Substitutions in a nanobody modelled against ribosomal protein L7/L12

The target was 50S ribosomal protein L7/L12 from Oscillatoriales, possibly a single domain of it, with the sequence: MDISQIQLRQDEQIARLEKKFDLLLKELGVEKEIRAKTEYEVILELVPADKKIAVLKAVRLLTDMGLKEAKDLVESTPAVIKRKVSGYEAEKIATKLRNAGATVSIH

The starting nanobody (VHH), numbered sequentially along the chain like the target, was: QVQLAETGGGLVQPGGARTLSCAASESVSKFLFLGWYRQAPGKPRELVAEIDYGGSAVYGDSLKGRFTISRDNAANTVNLQMNNLAPEDTALYYCNAFLNLKGKRYEYWGQGTQVTVSS

Structure prediction before any mutation:
């Protein structure tokens, strides 16, 4: 059985494979278990004082908050940034915040 | 103390539409998440829809496309448009709001508004 003859690694191929994987999981009846895994929270645990501006910018891009609201959030740690997201999305969000200098947890 | 007040419930025929509205005693722009939950008799409360500060929404299973959550900062409300209603949508619908404050999380609930789909 030739599963695949395509060796190209592109964003379009990844998206297509993810879509096919989702459809396969639905046919196998595992959709409910995967949806239970899509209830992750991303928590901003700590923002070092010298990283505050960088983290604030990242929070604004991720949440589309105004400056005052984002500043209040960054100063209210531990603070939930996103919830009811997949583990994949949670890791993407956490990576962006960690790259800006924050300590982040996923629960 | 934040207070949430739901309106727009009532009796509706199958296939009908209804808009629920939730007014908050504080600015809705204060809350990171605003949402609607529902509870039918004998069932656990379940997510209907939640909208984050940036306007991104998540929906309960099989509700996307029929139900739309929106935030109206000018009217200070969060709204739920419900279309193509069926008897299984009969429930008490609750408004919900979430915020972080001083390192703690707070969640607020309204009293609920009944939506009854019957024929």
């Amino acid at each position: 059985m030739d599963i695949s003859q395509i060796q190209l690694r592109q964003d379009e191929q990844i998206a297509r494979l993810e879509k096919k994987f989702d459809l396969l999981l639905k046919e196998l009846g595992v959709e409910k278990e995967i949806r239970a895994k899509t209830e992750y929270e991303v928590i901003l645990e700590l923002v070092p004082a010298d990283k505050k501006i960088a983290v604030l910018k990242a929070v604004r891009l991720l949440t589309d908050m105004g400056l005052k609201e984002a500043k209040d959030l960054v100063e209210s740690t531990p603070a939930v940034i996103k919830r009811k997201v997949s583990g994949y999305e949670a890791e993407k969000i956490a990576t962006k915040l960690r790259n800006a200098g924050a300590t982040v947890s996923i629960h | 103390q934040v207070q949430l007040a739901e309106t727009g419930g009532g009796l509706v025929q199958p296939g009908g539409a209804r808009t629920l509205s939730c007014a908050a005693s504080e600015s809705v722009s204060k809350f990171l998440f605003l949402g609607w939950y529902r509870q039918a008799p004998g069932k656990p409360r379940e997510l209907v829809a939640e909208i984050d500060y940036g306007g991104s929404a998540v929906y309960g299973d099989s509700l996307k496309g029929r139900f739309t959550i929106s935030r109206d900062n000018a009217a200070n409300t969060v709204n739920l448009q419900m279309n193509n209603l069926a008897p299984e949508d009969t429930a008490l619908y609750y408004c919900n709001a979430f915020l972080n404050l001083k390192g703690k999380r707070y969640e607020y609930w309204g009293q609920g508004t009944q939506v009854t789909v019957s024929s």

All structures and binding outcomes were predictions from modelled interfaces, and none was measured.

The first variant made one change to the binder, N100S in CDR3, and the predicted outcome was a decline in binding. The binder's Asn100 had packed against target Leu73 and Ala79 and hydrogen-bonded to the backbone of target Val80. The shorter serine kept that bond and lay against Ala79 and Val80, but no longer reached Leu73. The loop's backbone hydrogen bond with target Ser76 passed from binder Gly103 to Lys102, and binder Glu107 lost its salt bridge with target Arg83. These losses may have outweighed the new contacts, and the starting design was retained.

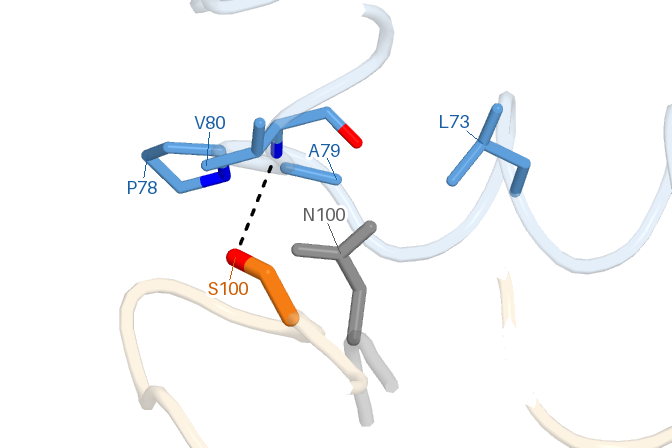
N100S is shown near target Leu73, Pro78, Ala79 and Val80, with the old side chain in gray, the new one in orange and target residues in blue. Each close-up shows one of several predicted models, with close polar atoms joined by dashes; the description keeps to bonds found in a majority of the models.

When the binder carried F98W/R105V, both in CDR3, its predicted affinity fell sharply. The binder's Phe98 had rested on target Val80 and Arg83, while its Arg105 lay against Val80 and formed a salt bridge with target Glu41. The variant could not be placed reliably on the target. Tryptophan may have been too large for the site, and valine could not replace the charge pairing, but the two effects could not be separated.

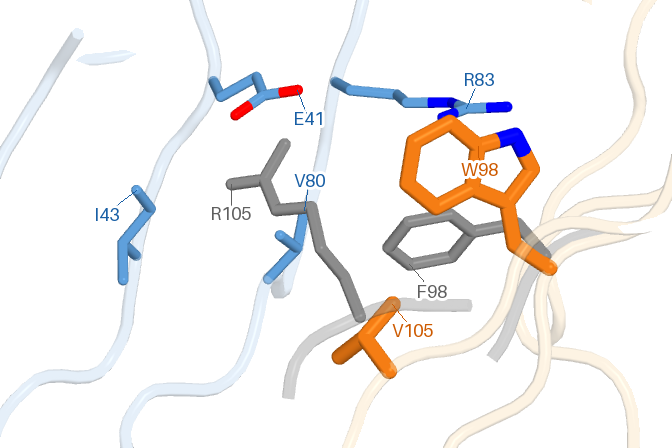
F98W/R105V is shown superimposed on the earlier design's pose, near target Glu41, Ile43, Val80 and Arg83.

Given G103P, the next variant was expected to fall far short of the best design so far, still the starting one. In CDR3, binder Gly103 had shared a backbone hydrogen bond with Ser76 in a target loop. Proline made no lasting contact, although binder Lys102 now leaned on Ser76. Proline has no amide hydrogen and restricts the backbone, and either property could have disturbed this pairing of loops.

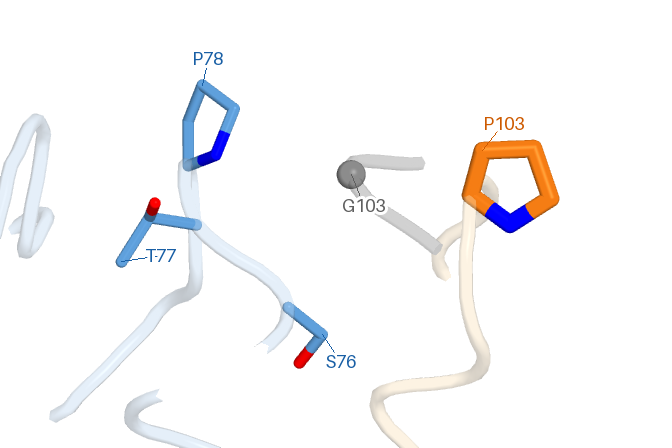
G103P is shown beside target Ser76, Thr77 and Pro78.

For G54H/K102Y, the prediction was that binding deteriorated greatly. The binder's Gly54, in CDR2, had formed a backbone hydrogen bond with target Thr63, whereas its Lys102, in CDR3, had only grazed target Ser76. No dependable binding arrangement emerged. A histidine ring might have crowded a place where the two backbones met, though the tyrosine could equally have contributed.

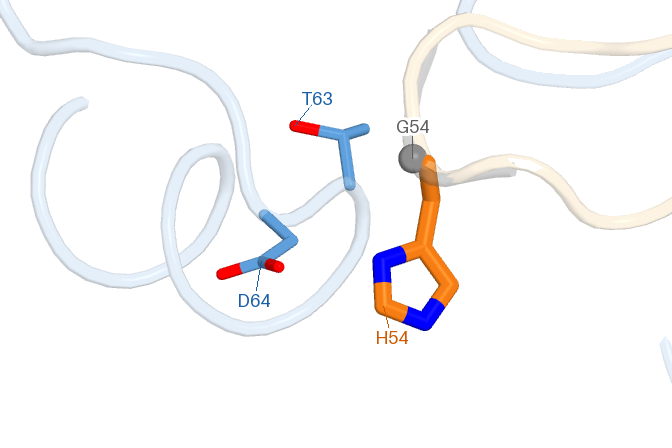
G54H is shown beside target Thr63 and Asp64.

Against the target, L32N/Y53V made for a better predicted binder. In CDR1, binder Leu32 had packed against target Ile81, and the asparagine replacing it only brushed target Leu73. In CDR2, binder Tyr53 had lain against target Met65 and Glu69 and hydrogen-bonded to the latter, while valine retained just the hydrophobic contact with Met65. The backbone bond between binder Gly54 and target Thr63 also disappeared. These losses did not explain the improvement, and neither substitution could be credited alone. The variant became the best design so far.

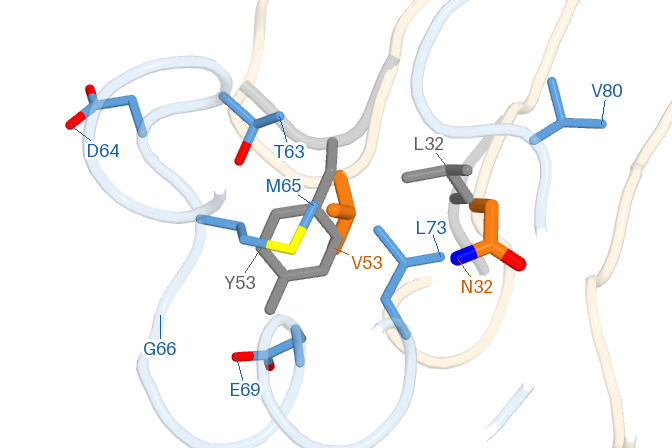
L32N/Y53V is shown among target Thr63, Met65, Glu69, Leu73 and Val80.

N100S was then made on this new background, and the computed outcome was an improvement. As before, serine at binder position 100 kept the hydrogen bond to the target's Val80 backbone and gave up the contact with Leu73. Binder Lys102 again replaced Gly103 in bonding to target Ser76, and binder Glu107 again let go of target Arg83. This time, however, binder Asn32 gained its own hydrogen bond to the Val80 backbone, and binder Glu50 traded some packing on target Arg83 for a salt bridge with target Lys84. The smaller serine may have let Asn32 reach the target strand, forming a bond that the original leucine side chain could not make. That would account for the opposite outcomes of one substitution in two settings. Ser100 was carried forward.

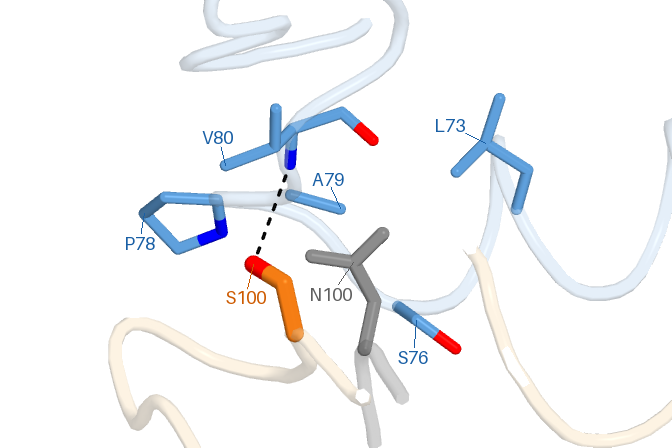
N100S is shown near target Leu73, Ser76, Pro78, Ala79 and Val80.

With D52N in CDR2, the binder's modelled affinity dropped steeply. Binder Asp52 had formed a salt bridge with target Lys82, and the neutral asparagine instead hydrogen-bonded to the backbone of target Thr63. Binder Asn32 lost its bond to target Val80, and binder Glu50 lost its hold on target Lys84. New contacts from binder Glu50, Asn96 and Glu107 to target Arg83 did not compensate. Because aspartate and asparagine are nearly the same size, the result pointed to the negative charge as the important feature.

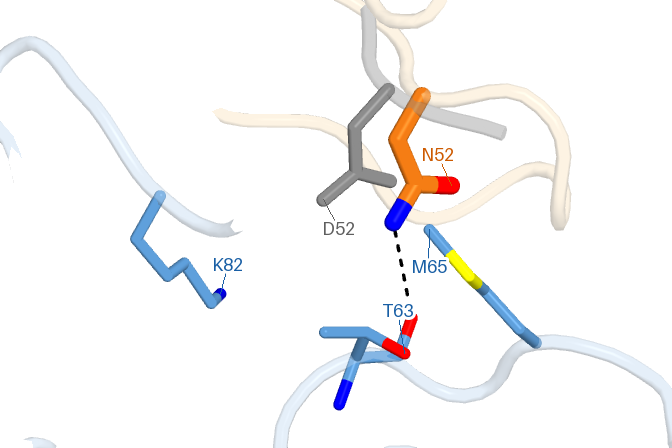
D52N is shown with target Thr63, Met65 and Lys82.

Given F31M/L101K, the variant was expected to roughly equal the best design so far. Neither phenylalanine nor methionine at binder position 31, in CDR1, touched the target consistently. At binder position 101, in CDR3, leucine and lysine alike only skimmed target Ser76 and Pro78. Both sites seemed too peripheral for these changes to matter, and the pair was not adopted.

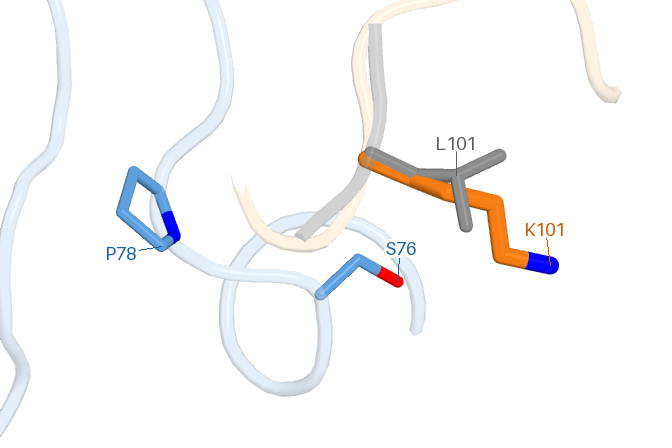
L101K is shown beside target Ser76 and Pro78.

The forecast for F33W/D52W was a severe deterioration in binding. The binder's Phe33, in CDR1, had packed against Val80, Lys82 and Arg83 on the target strand, and its Asp52 had paired with that same lysine. The model found no convincing placement for the variant. Two bulky rings may have overfilled this region, and the charge partner for Lys82 was gone as well, so the cause could not be assigned to either site.

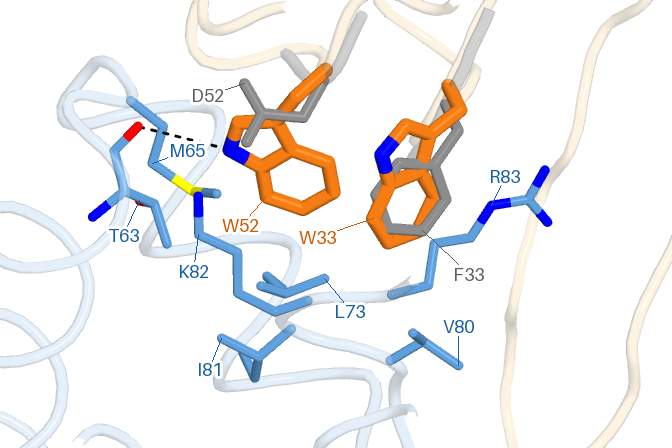
F33W/D52W is shown with target Thr63, Met65, Leu73 and Val80 through Arg83.

G54Y/G103V made for a much worse binder in the prediction. By this stage binder Gly54 only lightly touched target Thr63, Asp64 and Met65, and binder Gly103 shared a backbone hydrogen bond with target Pro78. How the variant would sit on the target was uncertain. Glycine permits close approach and backbone angles that other residues disfavor, and either loop may have depended on that freedom.

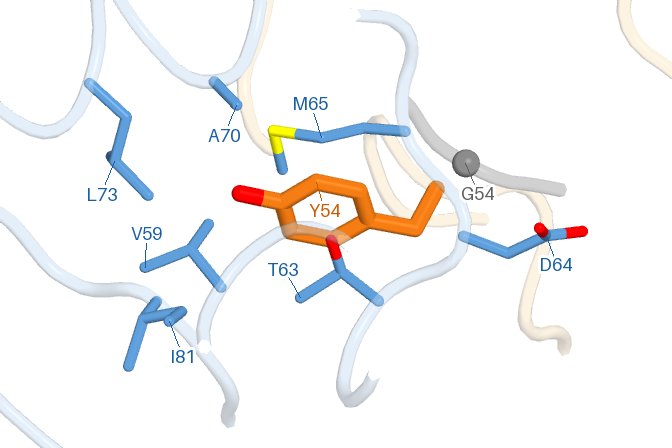
G54Y is shown on the earlier design's pose, near target Thr63, Asp64, Met65, Leu73 and Ile81.

A single change, F33E, was made next, and the predicted result was a large decline. It replaced the binder ring that had covered target Val80, Lys82 and Arg83, and no reliable complex was obtained. A glutamate might seem suited to two basic neighbors, but lysine and arginine also have long nonpolar stems. Packing against those stems and the valine probably mattered more here than an added charge.

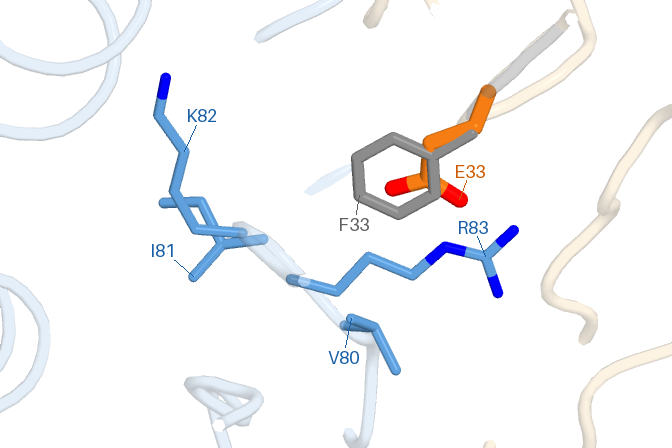
F33E is shown overlaid on the earlier design's pose, against target Val80, Ile81, Lys82 and Arg83.

When the binder carried L99R/K102G in CDR3, its expected affinity fell. Binder position 99 made no persistent contact as either leucine or arginine. Binder Lys102 had packed against target Ser76 and formed backbone hydrogen bonds with both Ser76 and Pro78, whereas glycine kept only the bond to Ser76. Lost packing and a more flexible loop could explain the decline, although an indirect effect of the arginine was not excluded.

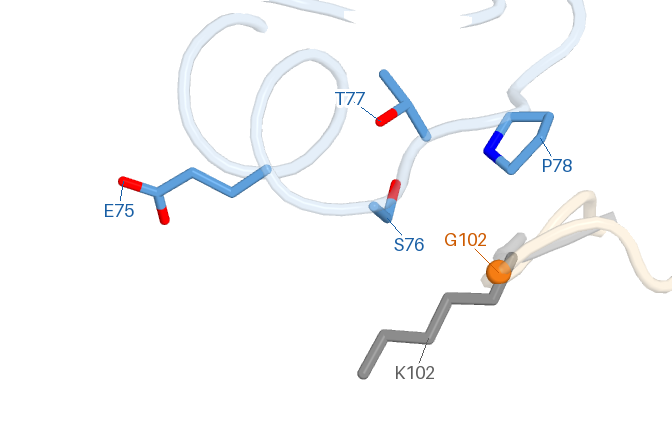
K102G is shown beside target Glu75, Ser76, Thr77 and Pro78.

Given D52E/L101K, the variant was expected to surpass the best design so far. Glutamate at binder position 52 preserved the salt bridge with target Lys82 and, being one methylene longer than aspartate, also packed against it. Binder Lys101 remained marginal, brushing target Ser76, Pro78 and now Ala79. Since L101K had been part of a neutral pair earlier, the glutamate was the likelier source of the gain, though it was not tested alone. Both substitutions were carried forward.

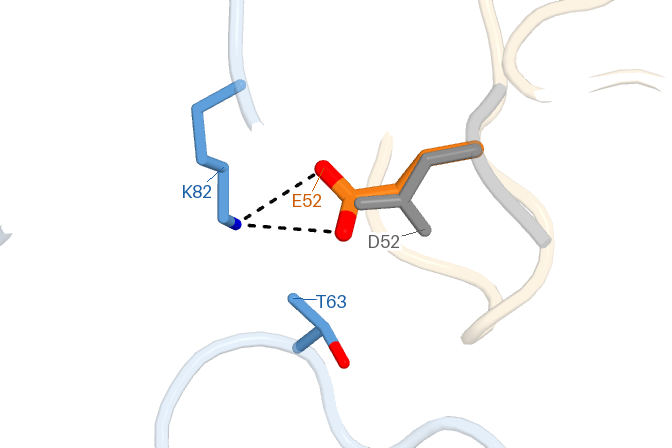
D52E is shown with target Thr63 and Lys82.

For F33L/G103Q, computed binding deteriorated markedly. The substitutions removed the binder's aromatic contact with target Val80, Lys82 and Arg83, along with the glycine whose backbone bonded to target Pro78. The variant had no well-defined position on the target. Leucine was hydrophobic but lacked a broad, flat face, and glutamine may have constrained the loop, so either could have been responsible.

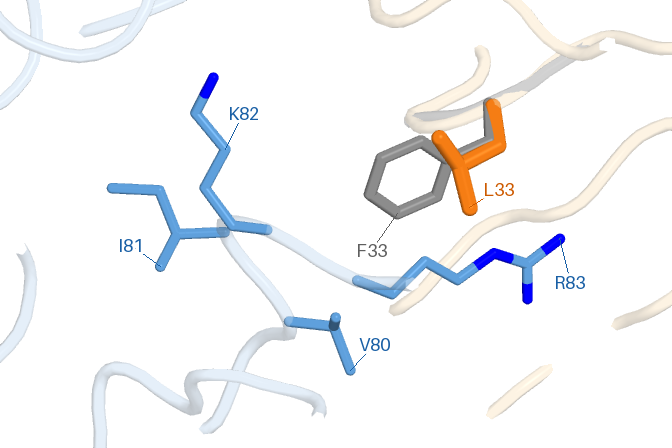
F33L is shown superimposed on the earlier design's pose, facing target Val80, Ile81, Lys82 and Arg83.

On its own, F33M made for a far poorer predicted binder. The packing of binder Phe33 on target Val80, Lys82 and Arg83 again gave way to a complex that could not be modelled with confidence. Methionine is nonpolar and of comparable size, so hydrophobicity alone appeared insufficient. Taken with the other replacements at this position, the result suggested a need for the particular shape and rigidity of a phenyl ring.

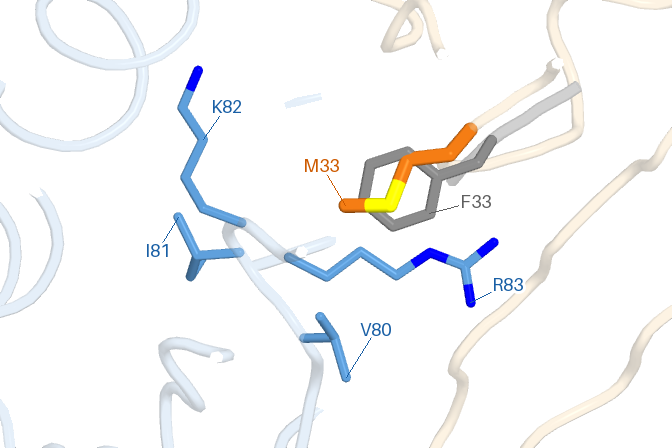
F33M is shown against target Val80, Ile81, Lys82 and Arg83.

The change G54P was made in CDR2, and the modelled outcome was a steep decline. Where binder Gly54 had just grazed target Thr63, Asp64 and Met65, proline packed against Asp64 and Met65. However, the neighboring binder Val53 lost its contacts with target Met65 and Glu69, and binder Glu50 lost its salt bridge with target Lys84. The rigid residue probably shifted the loop, gaining local contact at the expense of more useful interactions.

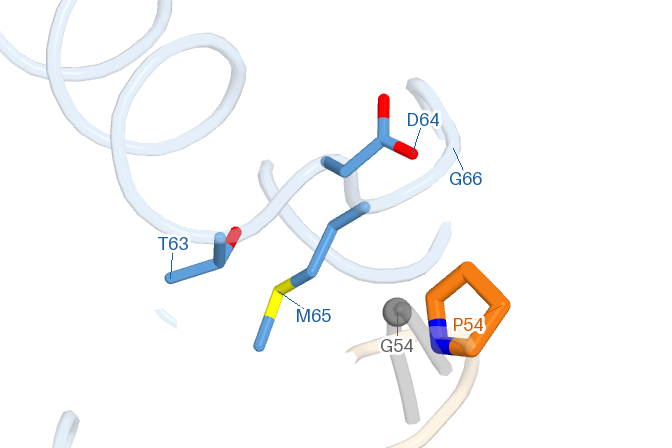
G54P is shown beside target Thr63, Asp64, Met65 and Gly66.

The best design overall carried L32N/D52E/Y53V/N100S/L101K and was predicted to bind far better than the starting design, through a confidently modelled interface. Its sequence was: QVQLAETGGGLVQPGGARTLSCAASESVSKFNFLGWYRQAPGKPRELVAEIEVGGSAVYGDSLKGRFTISRDNAANTVNLQMNNLAPEDTALYYCNAFLSKKGKRYEYWGQGTQVTVSS

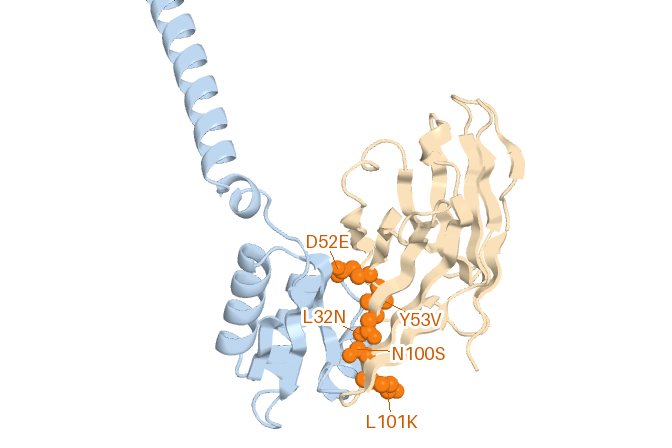
The whole final complex is shown with the target in pale blue, the binder in pale orange and the side chains that differ from the start as orange spheres.

Overall, the predictions favored a binder built around the target strand from Val80 to Lys84, combining nonpolar packing with acidic partners for its basic residues. Binder Phe33 covered target Val80, Lys82 and Arg83, supported by binder Phe98 on Val80 and Arg83. An acid at binder position 52, glutamate in the best design, paired with target Lys82, and binder Glu50 paired with target Arg83 and Lys84. That last lysine also met the framework residues Tyr37 and Leu47, as well as Val58 in CDR2. Small polar residues at binder positions 32 and 100 hydrogen-bonded to the target's Val80 backbone, with Ser100 favored only after L32N/Y53V was in place.

Around this core, the favored design set binder Val53 against target Met65 and Glu69, the backbone of binder Lys102 and Gly103 against the target's Ser76 to Pro78 loop, and binder Arg105 opposite target Glu41. Binder positions 31 and 101 appeared tolerant. The predictions argued against replacing Phe33, removing the charge at position 52, or putting proline in place of Gly54 or Gly103. Larger side chains at those glycines, F98W/R105V and L99R/K102G were also disfavored, although that evidence came only from paired substitutions.